Researcher: The target is WD repeat protein 61-like protein, from Fungi incertae sedis.

Target sequence: MSVAYSKQGGYLASGSESGAVHVFDVASGRLVATLTGHNMPVRSLSFSPDGRFLVSASDDKRIHMYDVAHSSLVAALSGHSSWVLSVAWAPTTSGSGPVDHVASGSSDKKVKLWDIRGKSCLHTFDGHADQVWGVAYNEDGTRLASVSDDKSIRIYSCK

Starting minibinder sequence: MFEEVDNEEEQLDALIELAEKMVANRESIAELEKVLEYIDKQEDAEDPEVKEAKKTLKKAIKKLEKLMKKLKKMRKELKKR

Predicted complex (target, then binder):
Amino acid sequence: MSVAYSKQGGYLASGSESGAVHVFDVASGRLVATLTGHNMPVRSLSFSPDGRFLVSASDDKRIHMYDVAHSSLVAALSGHSSWVLSVAWAPTTSGSGPVDHVASGSSDKKVKLWDIRGKSCLHTFDGHADQVWGVAYNEDGTRLASVSDDKSIRIYSCK
Amino acid sequence: MFEEVDNEEEQLDALIELAEKMVANRESIAELEKVLEYIDKQEDAEDPEVKEAKKTLKKAIKKLEKLMKKLKKMRKELKKR
């Protein structure tokens, strides 16, 4: 039960309790893909800045990356020990070269940073005392925020 | 490399930015509801896969609205300080 919108790509994606992810063309409303891979609820979705890729977070403790145009699963990330509640794709930063970074928040109380194409966890923040149900990057990707049931917000800055 | 920031002023700024991102998603709710209308106009609107996808989208929109209300409440509580 999650939704993501890509203005750049013209797509809308929704995640289901069954694990399926449905992709619609926004202009027509046509269902253009059903992405499979998760078998448990999809909690969060995020498109890459150019709209070509979609990441998903699920109760199966995994993060998936899909190629939208080819309707294919291209990466699966493991490392969280409980439900992954939120995922966010870092916006493109000018002058830094290609960077495919994703952040995630989980019921395991952790925030993780991922190199999504390299399929590796870059860092784990363990400061929250309860479930991390939201993560978001600021517009230029230099800051990340996490929000938790511990009633706190934590901010992370790129150096 | 990201490092945690322990500055109250930066925490408030980050909450405002998070809330602004969620408001932008809320402003997209009207476009999401237009997509629901467009689905009903498609020739395949009665296809079981399309019906399931539409039902999932409706549930997702309701959960997005609840999340946005939760974030607005948190934003107001932090601004009182």
């Amino acid at each position: 039960m999650s939704v993501a919108y890509s203005k750049q790509g013209g797509y809308l994606a929704s995640g289901s309790e069954s694990g399926a992810v449905h992709v619609f063309d926004v202009a027509s409303g046509r269902l253009v893909a059903t992405l499979t891979g998760h078998n448990m609820p999809v909690r969060s979705l995020s498109f890459s800045p150019d709209g070509r890729f979609l990441v998903s977070a699920s109760d199966d403790k995994r993060i998936h990356m899909y190629d939208v145009a080819h309707s294919s699963l291209v990466a699966a990330l493991s490392g969280h020990s409980s439900w992954v509640l939120s995922v966010a794709w870092a916006p493109t930063t000018s002058g830094s070269g290609p960077v495919d970074h994703v952040a995630s928040g989980s019921s395991d109380k952790k925030v993780k940073l991922w190199d999504i194409r390299g399929k590796s966890c870059l860092h784990t923040f363990d400061g929250h005392a309860d479930q991390v149900w939201g993560v978001a990057y600021n517009e230029d990707g230099t800051r990340l925020a996490s929000v938790s049931d511990d009633k706190s917000i934590r901010i992370y800055s790129c150096k | 490399m990201f490092e945690e920031v322990d500055n109250e002023e930066e925490q408030l700024d980050a909450l405002i930015e998070l809330a602004e991102k969620m408001v932008a998603n809320r402003e997209s709710i009207a476009e999401l509801e237009k997509v629901l209308e467009y689905i009903d106009k498609q020739e395949d609107a009665e296809d079981p896969e399309v019906k399931e996808a539409k039902k999932t989208l409706k549930k997702a929109i309701k959960k997005l609205e609840k999340l946005m209300k939760k974030l607005k409440k948190m934003r107001k509580e932090l601004k009182k300080r």

Modeller: All structures and outcomes here come from comparing computed predictions, not from measurements.

Researcher: Binder E4, on the strand, touches target Y156 and forms a salt bridge with R154, while binder loop residue Q42 hydrogen-bonds to the target's S28 backbone. Evaluate E4D with Q42D: better binder, worse, or equivalent?

Modeller: A worse binder, by prediction. D4 keeps the salt bridge but no longer packs against target R154, and D42 has no lasting contact. Both side chains may be too short, though their effects can't be separated.

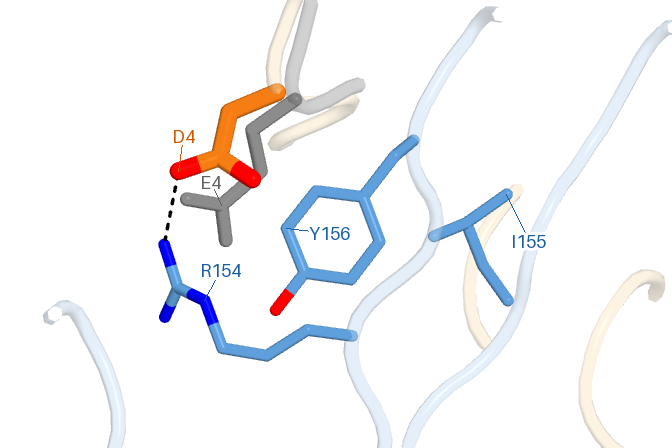
E4D beside target R154 and Y156, with the old side chain gray, the new one orange and target residues blue. Each close-up shows one of several predicted models, with close polar atoms joined by dashes; the text goes by what most predictions agree on, which may be fewer bonds.

Researcher: A60, in the binder's second helix, rests against target S2 and V3. Does the A60D variant hold on as well as the parent?

Modeller: Yes, just as well in the model. D60 hydrogen-bonds to target S2 and the G15 backbone but leaves V3. The new bonds may only repay the cost of partly burying a charge.

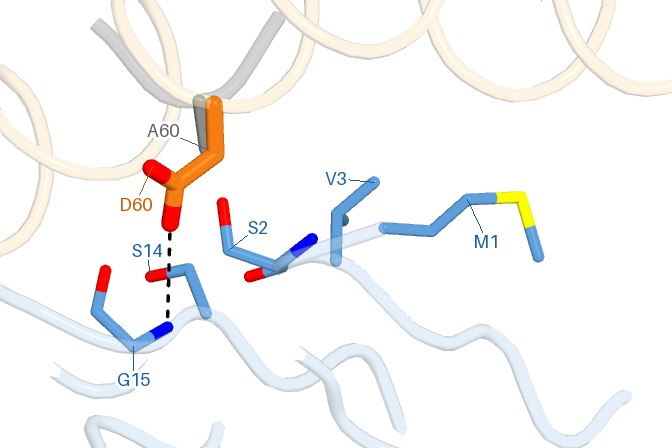
A60D beside target S2, V3 and G15.

Researcher: Consider L57I, where the binder's leucine lies against target L12 and S14. Does it raise, lower, or preserve binding?

Modeller: It sharply lowers predicted binding, and the binder can't be placed reliably. Isoleucine branches next to the backbone, which may suit both the helix and this spot poorly.

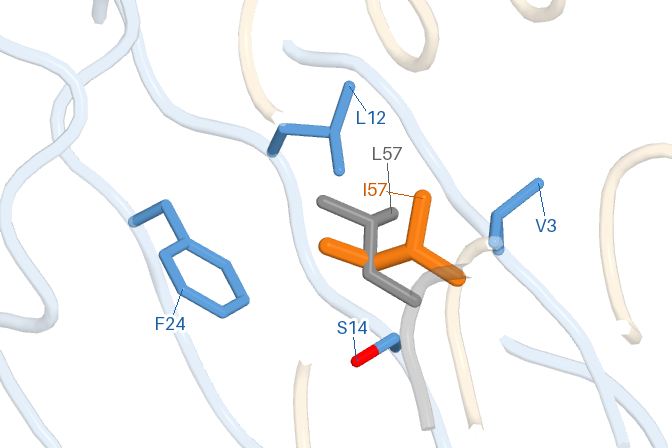
L57I near target L12, S14 and F24.

Researcher: Binder F2 sits among target residues including L113, F125, L144 and Y156, and I39, in the binder's first helix, touches target F24 and G29. Predict the outcome of F2L with I39L on complex formation.

Modeller: It is predicted to be strongly disfavoured. No dependable bound arrangement emerges, so contacts can't show which edit is responsible.

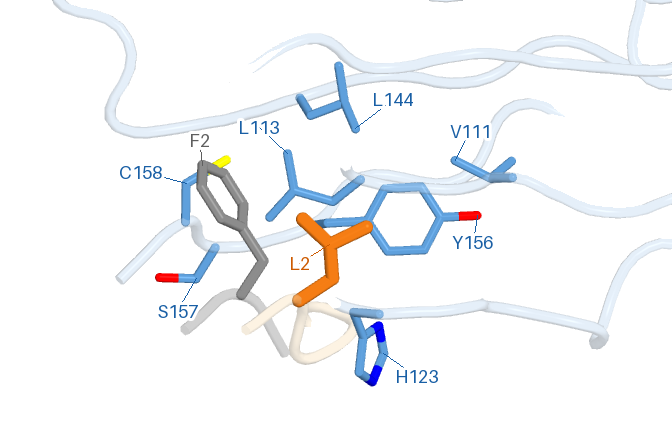
F2L among target L113, L144 and Y156.

Researcher: What does F2L alone, in that same largely hydrophobic patch, do to affinity?

Modeller: Nothing meaningful; computed affinity holds steady. Leucine touches target L113, H123, L144 and Y156, apparently enough to replace the ring. That implicates I39L in the previous loss, alone or in combination with F2L.

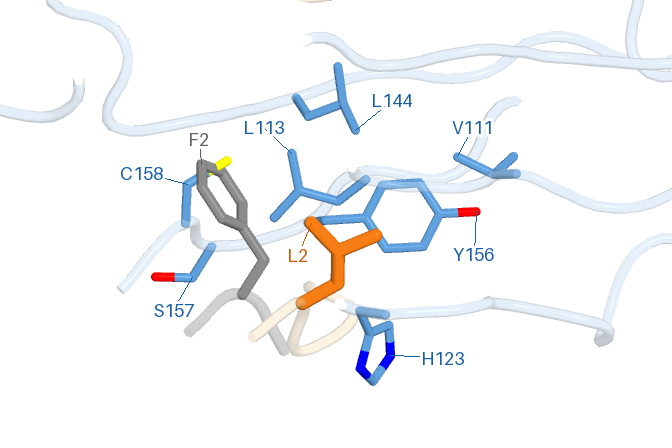
F2L among target L113, H123, L144 and Y156.

Researcher: Binder D13 only grazes target R143, while binder E49 touches target L31 and hydrogen-bonds to T34. Is D13S with E49A better, worse, or equivalent?

Modeller: Far worse, as modelled, with no trustworthy placement of the binder. Alanine can't make the bond to target T34, which may matter, but the serine could also weaken the first helix.

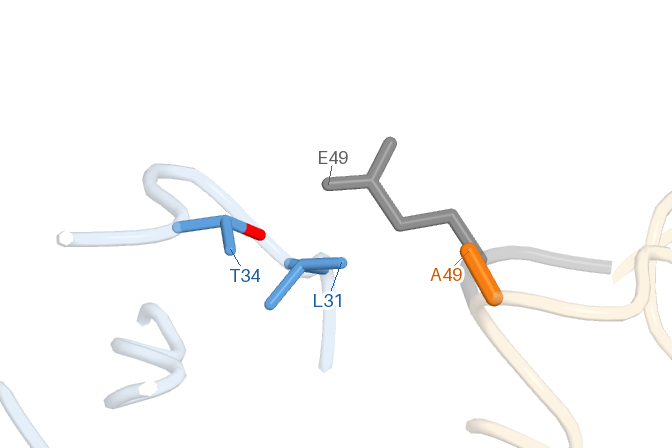
E49A beside target L31 and T34.

Researcher: E17, in the binder's first helix, just brushes target N138 and R143. Does the E17Q variant hold on as well as before?

Modeller: Yes, it is expected to hold equally well. Q17 finds no steady partner, suggesting that removing this charge achieves little by itself. The starting design remains the parent.

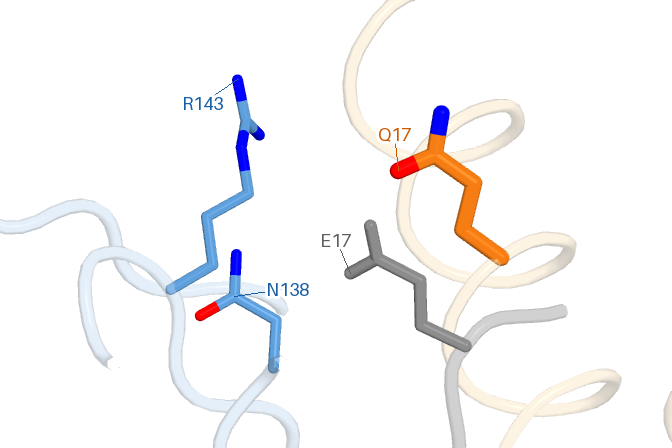
E17Q near target N138 and R143.

Researcher: Consider M1S with A60D. Binder M1 pairs its backbone with target K159, and binder A60 touches target S2 and V3. Is binding raised, lowered, or preserved?

Modeller: Predicted binding rises, and this variant becomes the parent. S1 keeps the backbone bond, while D60 retains both contacts and hydrogen-bonds to target S14 and the G15 backbone. A60D alone was neutral, so M1S seems to contribute, by itself or jointly, although its unchanged contact doesn't explain how.

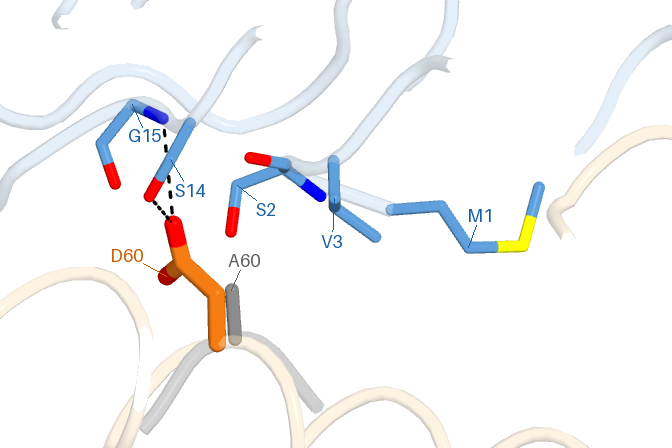
A60D beside target S2, V3, S14 and G15.

Researcher: In this parent, binder F2 touches target L113, L122, H123 and C158. Predict the effect of F2Y on complex formation.

Modeller: It is predicted to be unaffected. Tyrosine packs among target residues including L113 and F125, and hydrogen-bonds to H101 and Y137. Those bonds may merely replace ones its hydroxyl would make with water.

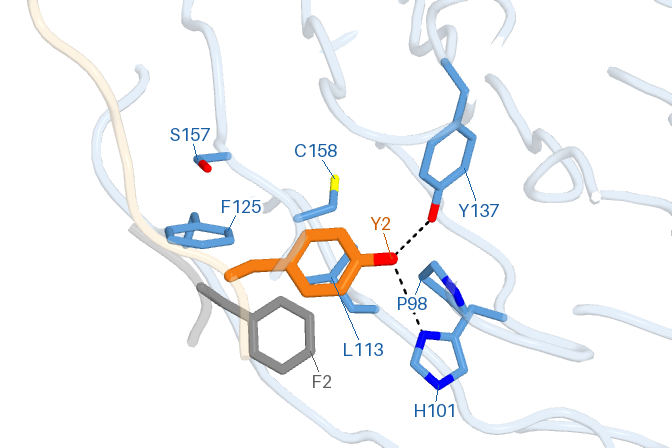
F2Y among target H101, L113, F125 and Y137.

Researcher: Q11, in the binder's first helix, hardly reaches target I155, while A53, in its second, lies against target H22, F24 and L31. What does Q11F with A53I do to affinity?

Modeller: It greatly lowers the computed affinity, and the binder's position becomes uncertain. Isoleucine may be too bulky for the space alanine fills, though the new phenylalanine could also be responsible.

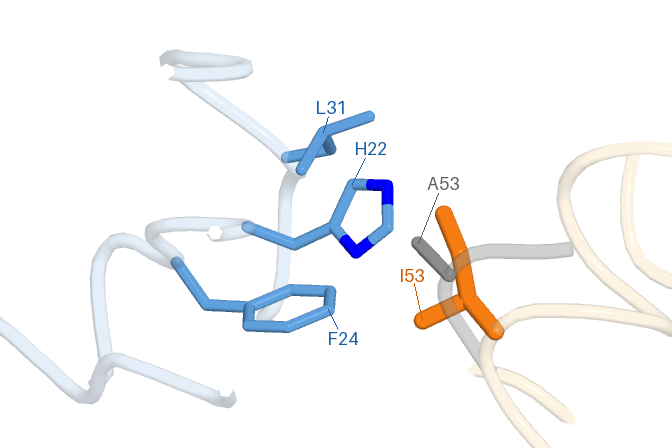
A53I near target H22, F24 and L31.

Researcher: Binder F2 occupies the patch around target L113, and V50, in the binder's second helix, touches target L31. Evaluate F2Q with V50H: better, worse, or equivalent?

Modeller: A worse binder in the prediction. Q2 touches target L113 and F125, and H50 still meets target L31. Both edits put more polar groups against nonpolar surfaces, so either could be costly.

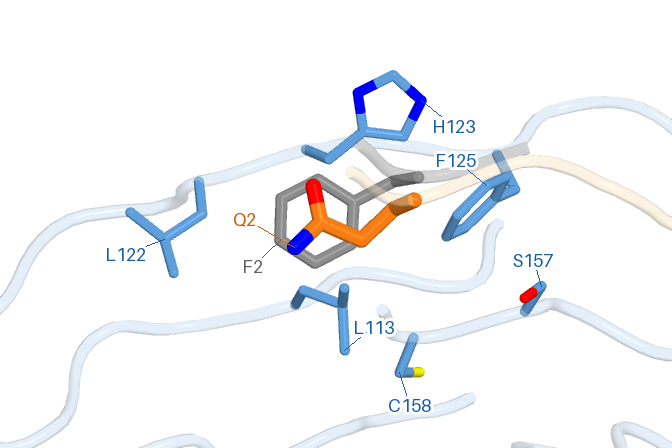
F2Q among target L113, H123 and F125.

Researcher: Binder V5, in the loop after the strand, rests on target I155 and shares a backbone hydrogen bond with it. Does the V5M variant hold on as well as the parent?

Modeller: Yes, just as well, as modelled. Methionine keeps both interactions and also reaches target R143, Y156 and S157. The cost of fixing a flexible side chain in place may cancel the extra contact.

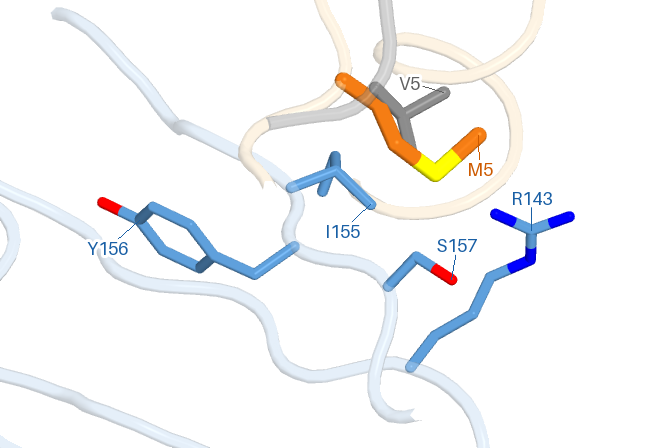
V5M beside target R143, I155, Y156 and S157.

Researcher: Consider E17I. Binder E17 has no lasting target contact in this parent. Does the edit raise, lower, or preserve binding?

Modeller: It raises predicted binding, and the edit is carried forward. I17 settles against target A136, N138, R143 and A145. Since glutamine made no difference here, the gain probably comes from covering the two alanines and the nonpolar stem of the arginine, rather than simply from losing the charge.

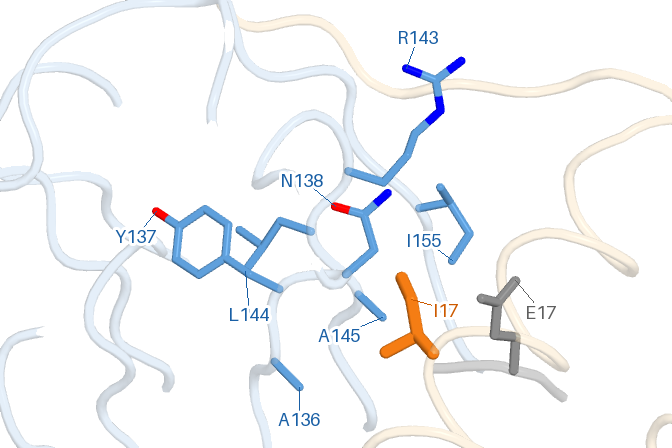
E17I among target A136, N138, R143 and A145.

Researcher: One helical turn away, binder A14 touches target I153 and I155. Predict the outcome of A14L on complex formation.

Modeller: It is predicted to be strongly disfavoured. L14 meets target A145 and I155, but neighbouring binder D13 loses its contact with I155 and its salt bridge to target R143, which now pairs with binder E10. The larger side chain probably shifts the helix out of a close fit.

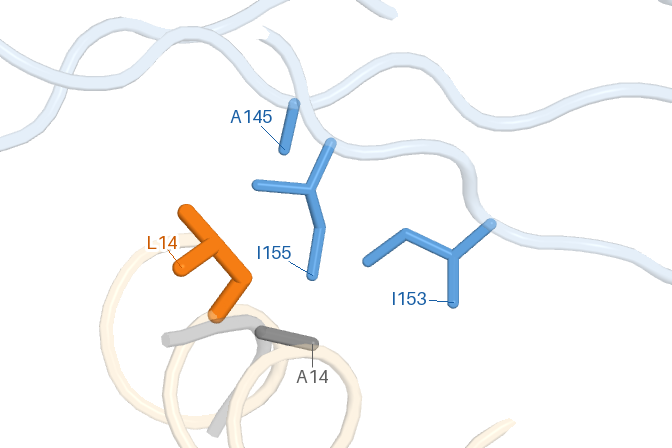
A14L beside target A145, I153 and I155.

Researcher: Further along the first helix, binder E31 lies against target Y5 and V26. What does E31T do to affinity?

Modeller: Nothing meaningful in the prediction. T31 touches the same residues, and binder V35 regains a contact with target L12. This site doesn't appear to need a negative charge.

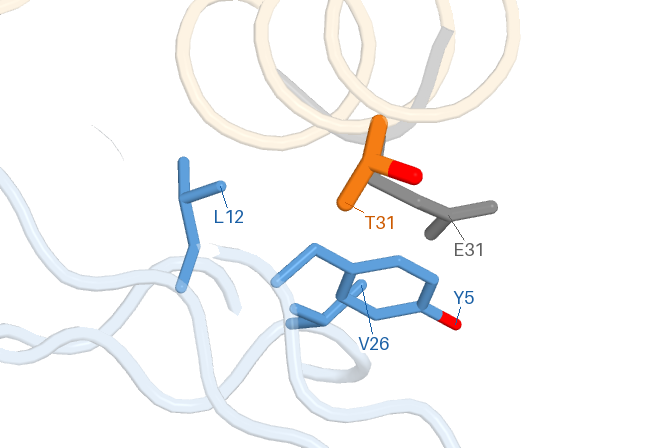
E31T near target Y5, L12 and V26.

Researcher: Binder F2 now touches target L113, L122 and H123, and binder E31 still meets target Y5 and V26. Is F2G with E31D better, worse, or equivalent?

Modeller: Far worse by computation, with no reliable complex. Glycine leaves no side chain for the hydrophobic patch and may loosen the strand. Aspartate suits helices less well than glutamate and holds its charge nearer the backbone. Either edit could account for the loss.

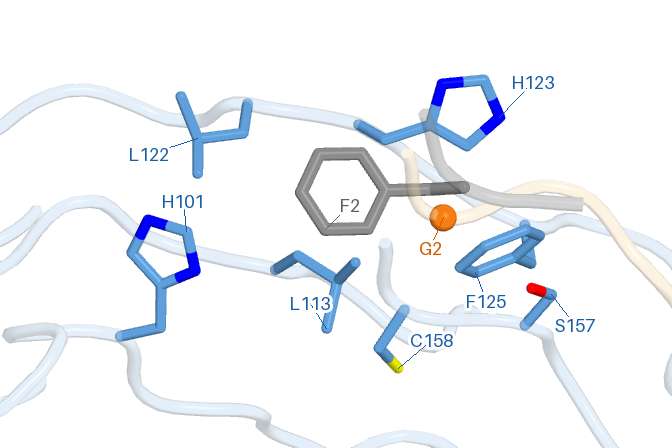
F2G near target L113, L122 and H123.

Researcher: Binder E3 pairs its backbone with target S157, while binder D60 hydrogen-bonds to target S2 and touches V3. Does the variant with E3D and D60L hold on as well as before?

Modeller: No, it is expected to hold far less well, and where it would sit is unclear. Leucine can't make the side-chain hydrogen bond of binder D60, and aspartate tends to be poor in strands, but neither edit is tested alone.

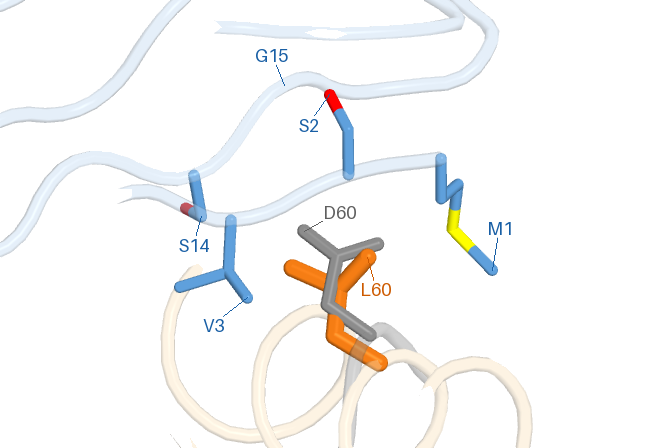
D60L near target S2, V3, S14 and G15.

Researcher: Consider E31R, replacing the binder's glutamate beside target Y5 and V26. Is binding raised, lowered, or preserved?

Modeller: Modelled binding is preserved. R31 keeps both contacts, although binder E27 loses touch with target Y5. Even reversing the charge is tolerated, which suggests that the contact relies on the side chain's carbon atoms.

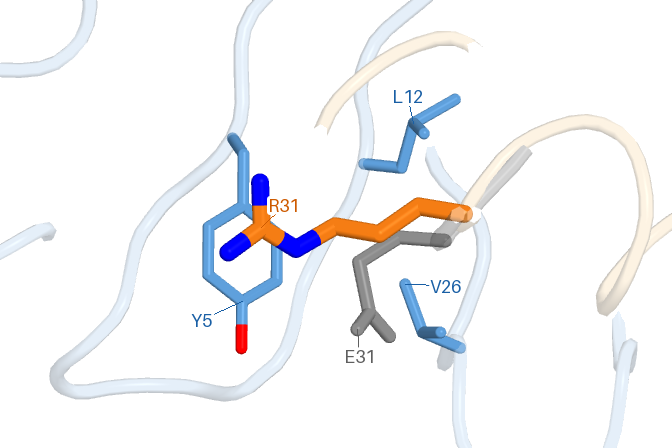
E31R near target Y5, L12 and V26.

Researcher: The parent therefore still has E31 against target Y5 and V26. Predict the effect of E31A on complex formation.

Modeller: It is predicted to be favoured, and the edit is kept. A31 retains both contacts, while binder K34 reaches target V26 and binder V35 meets target L12. Alanine may let the helix sit snugly while also stabilising it. Threonine restored the V35 contact too without any gain, so that contact alone is unlikely to be the reason.

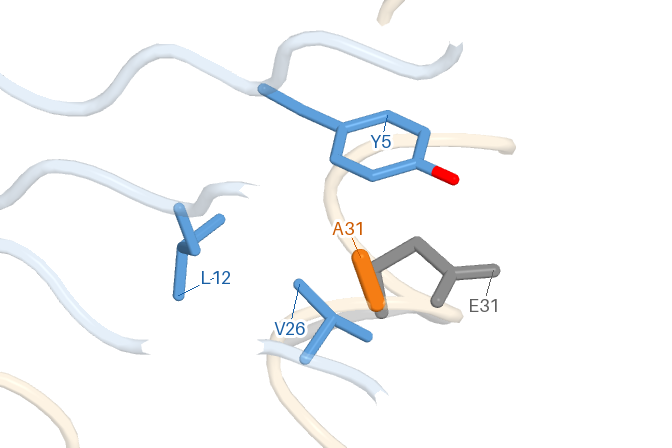
E31A near target Y5, L12 and V26.

Researcher: Which design is best overall?

Modeller: The one carrying M1S, E17I, E31A and A60D. It is predicted to bind far better than the starting design, and its interface is modelled with confidence.

Final sequence: SFEEVDNEEEQLDALIILAEKMVANRESIAALEKVLEYIDKQEDAEDPEVKEAKKTLKKDIKKLEKLMKKLKKMRKELKKR

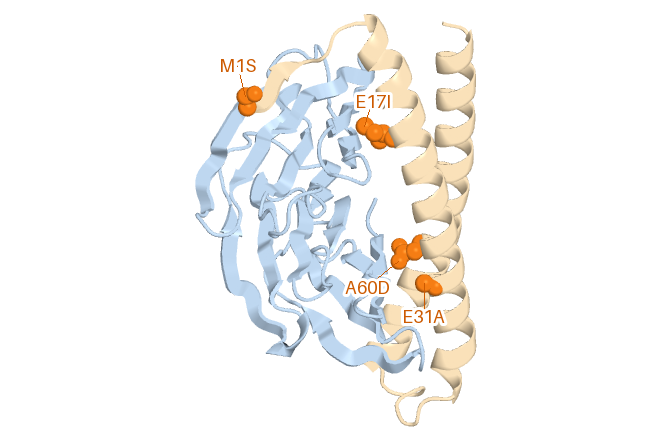
The whole final complex, with the target pale blue, the binder pale orange and the side chains that differ from the start as orange spheres.

Researcher: What does this target want from a binder?

Modeller: The predictions favour a short strand and adjoining loop that pair their backbone with target I155, S157 and K159. Binder position 2 suits a sizeable, largely hydrophobic side chain near target L113, with phenylalanine, leucine and tyrosine doing about equally well.

In the binder's first helix, they favour isoleucine at 17 over target A136 and A145, a small alanine at 14 against target I155, and another at 31 beside target Y5 and V26. In the second helix, they favour leucine at 57 near target L12 and F24, and aspartate at 60 bonding near target S14, whose benefit appears only alongside serine at binder position 1. Binder K70 and M74 cover target W133, but their importance is untested.

The clearest edits to avoid are A14L and L57I, each causing a large predicted loss alone. It also seems prudent to keep binder E3, E4, Q11, D13, I39, Q42, E49, V50 and A53, and to avoid glycine or glutamine at 2, aspartate at 31 and leucine at 60, although that evidence comes only from paired edits.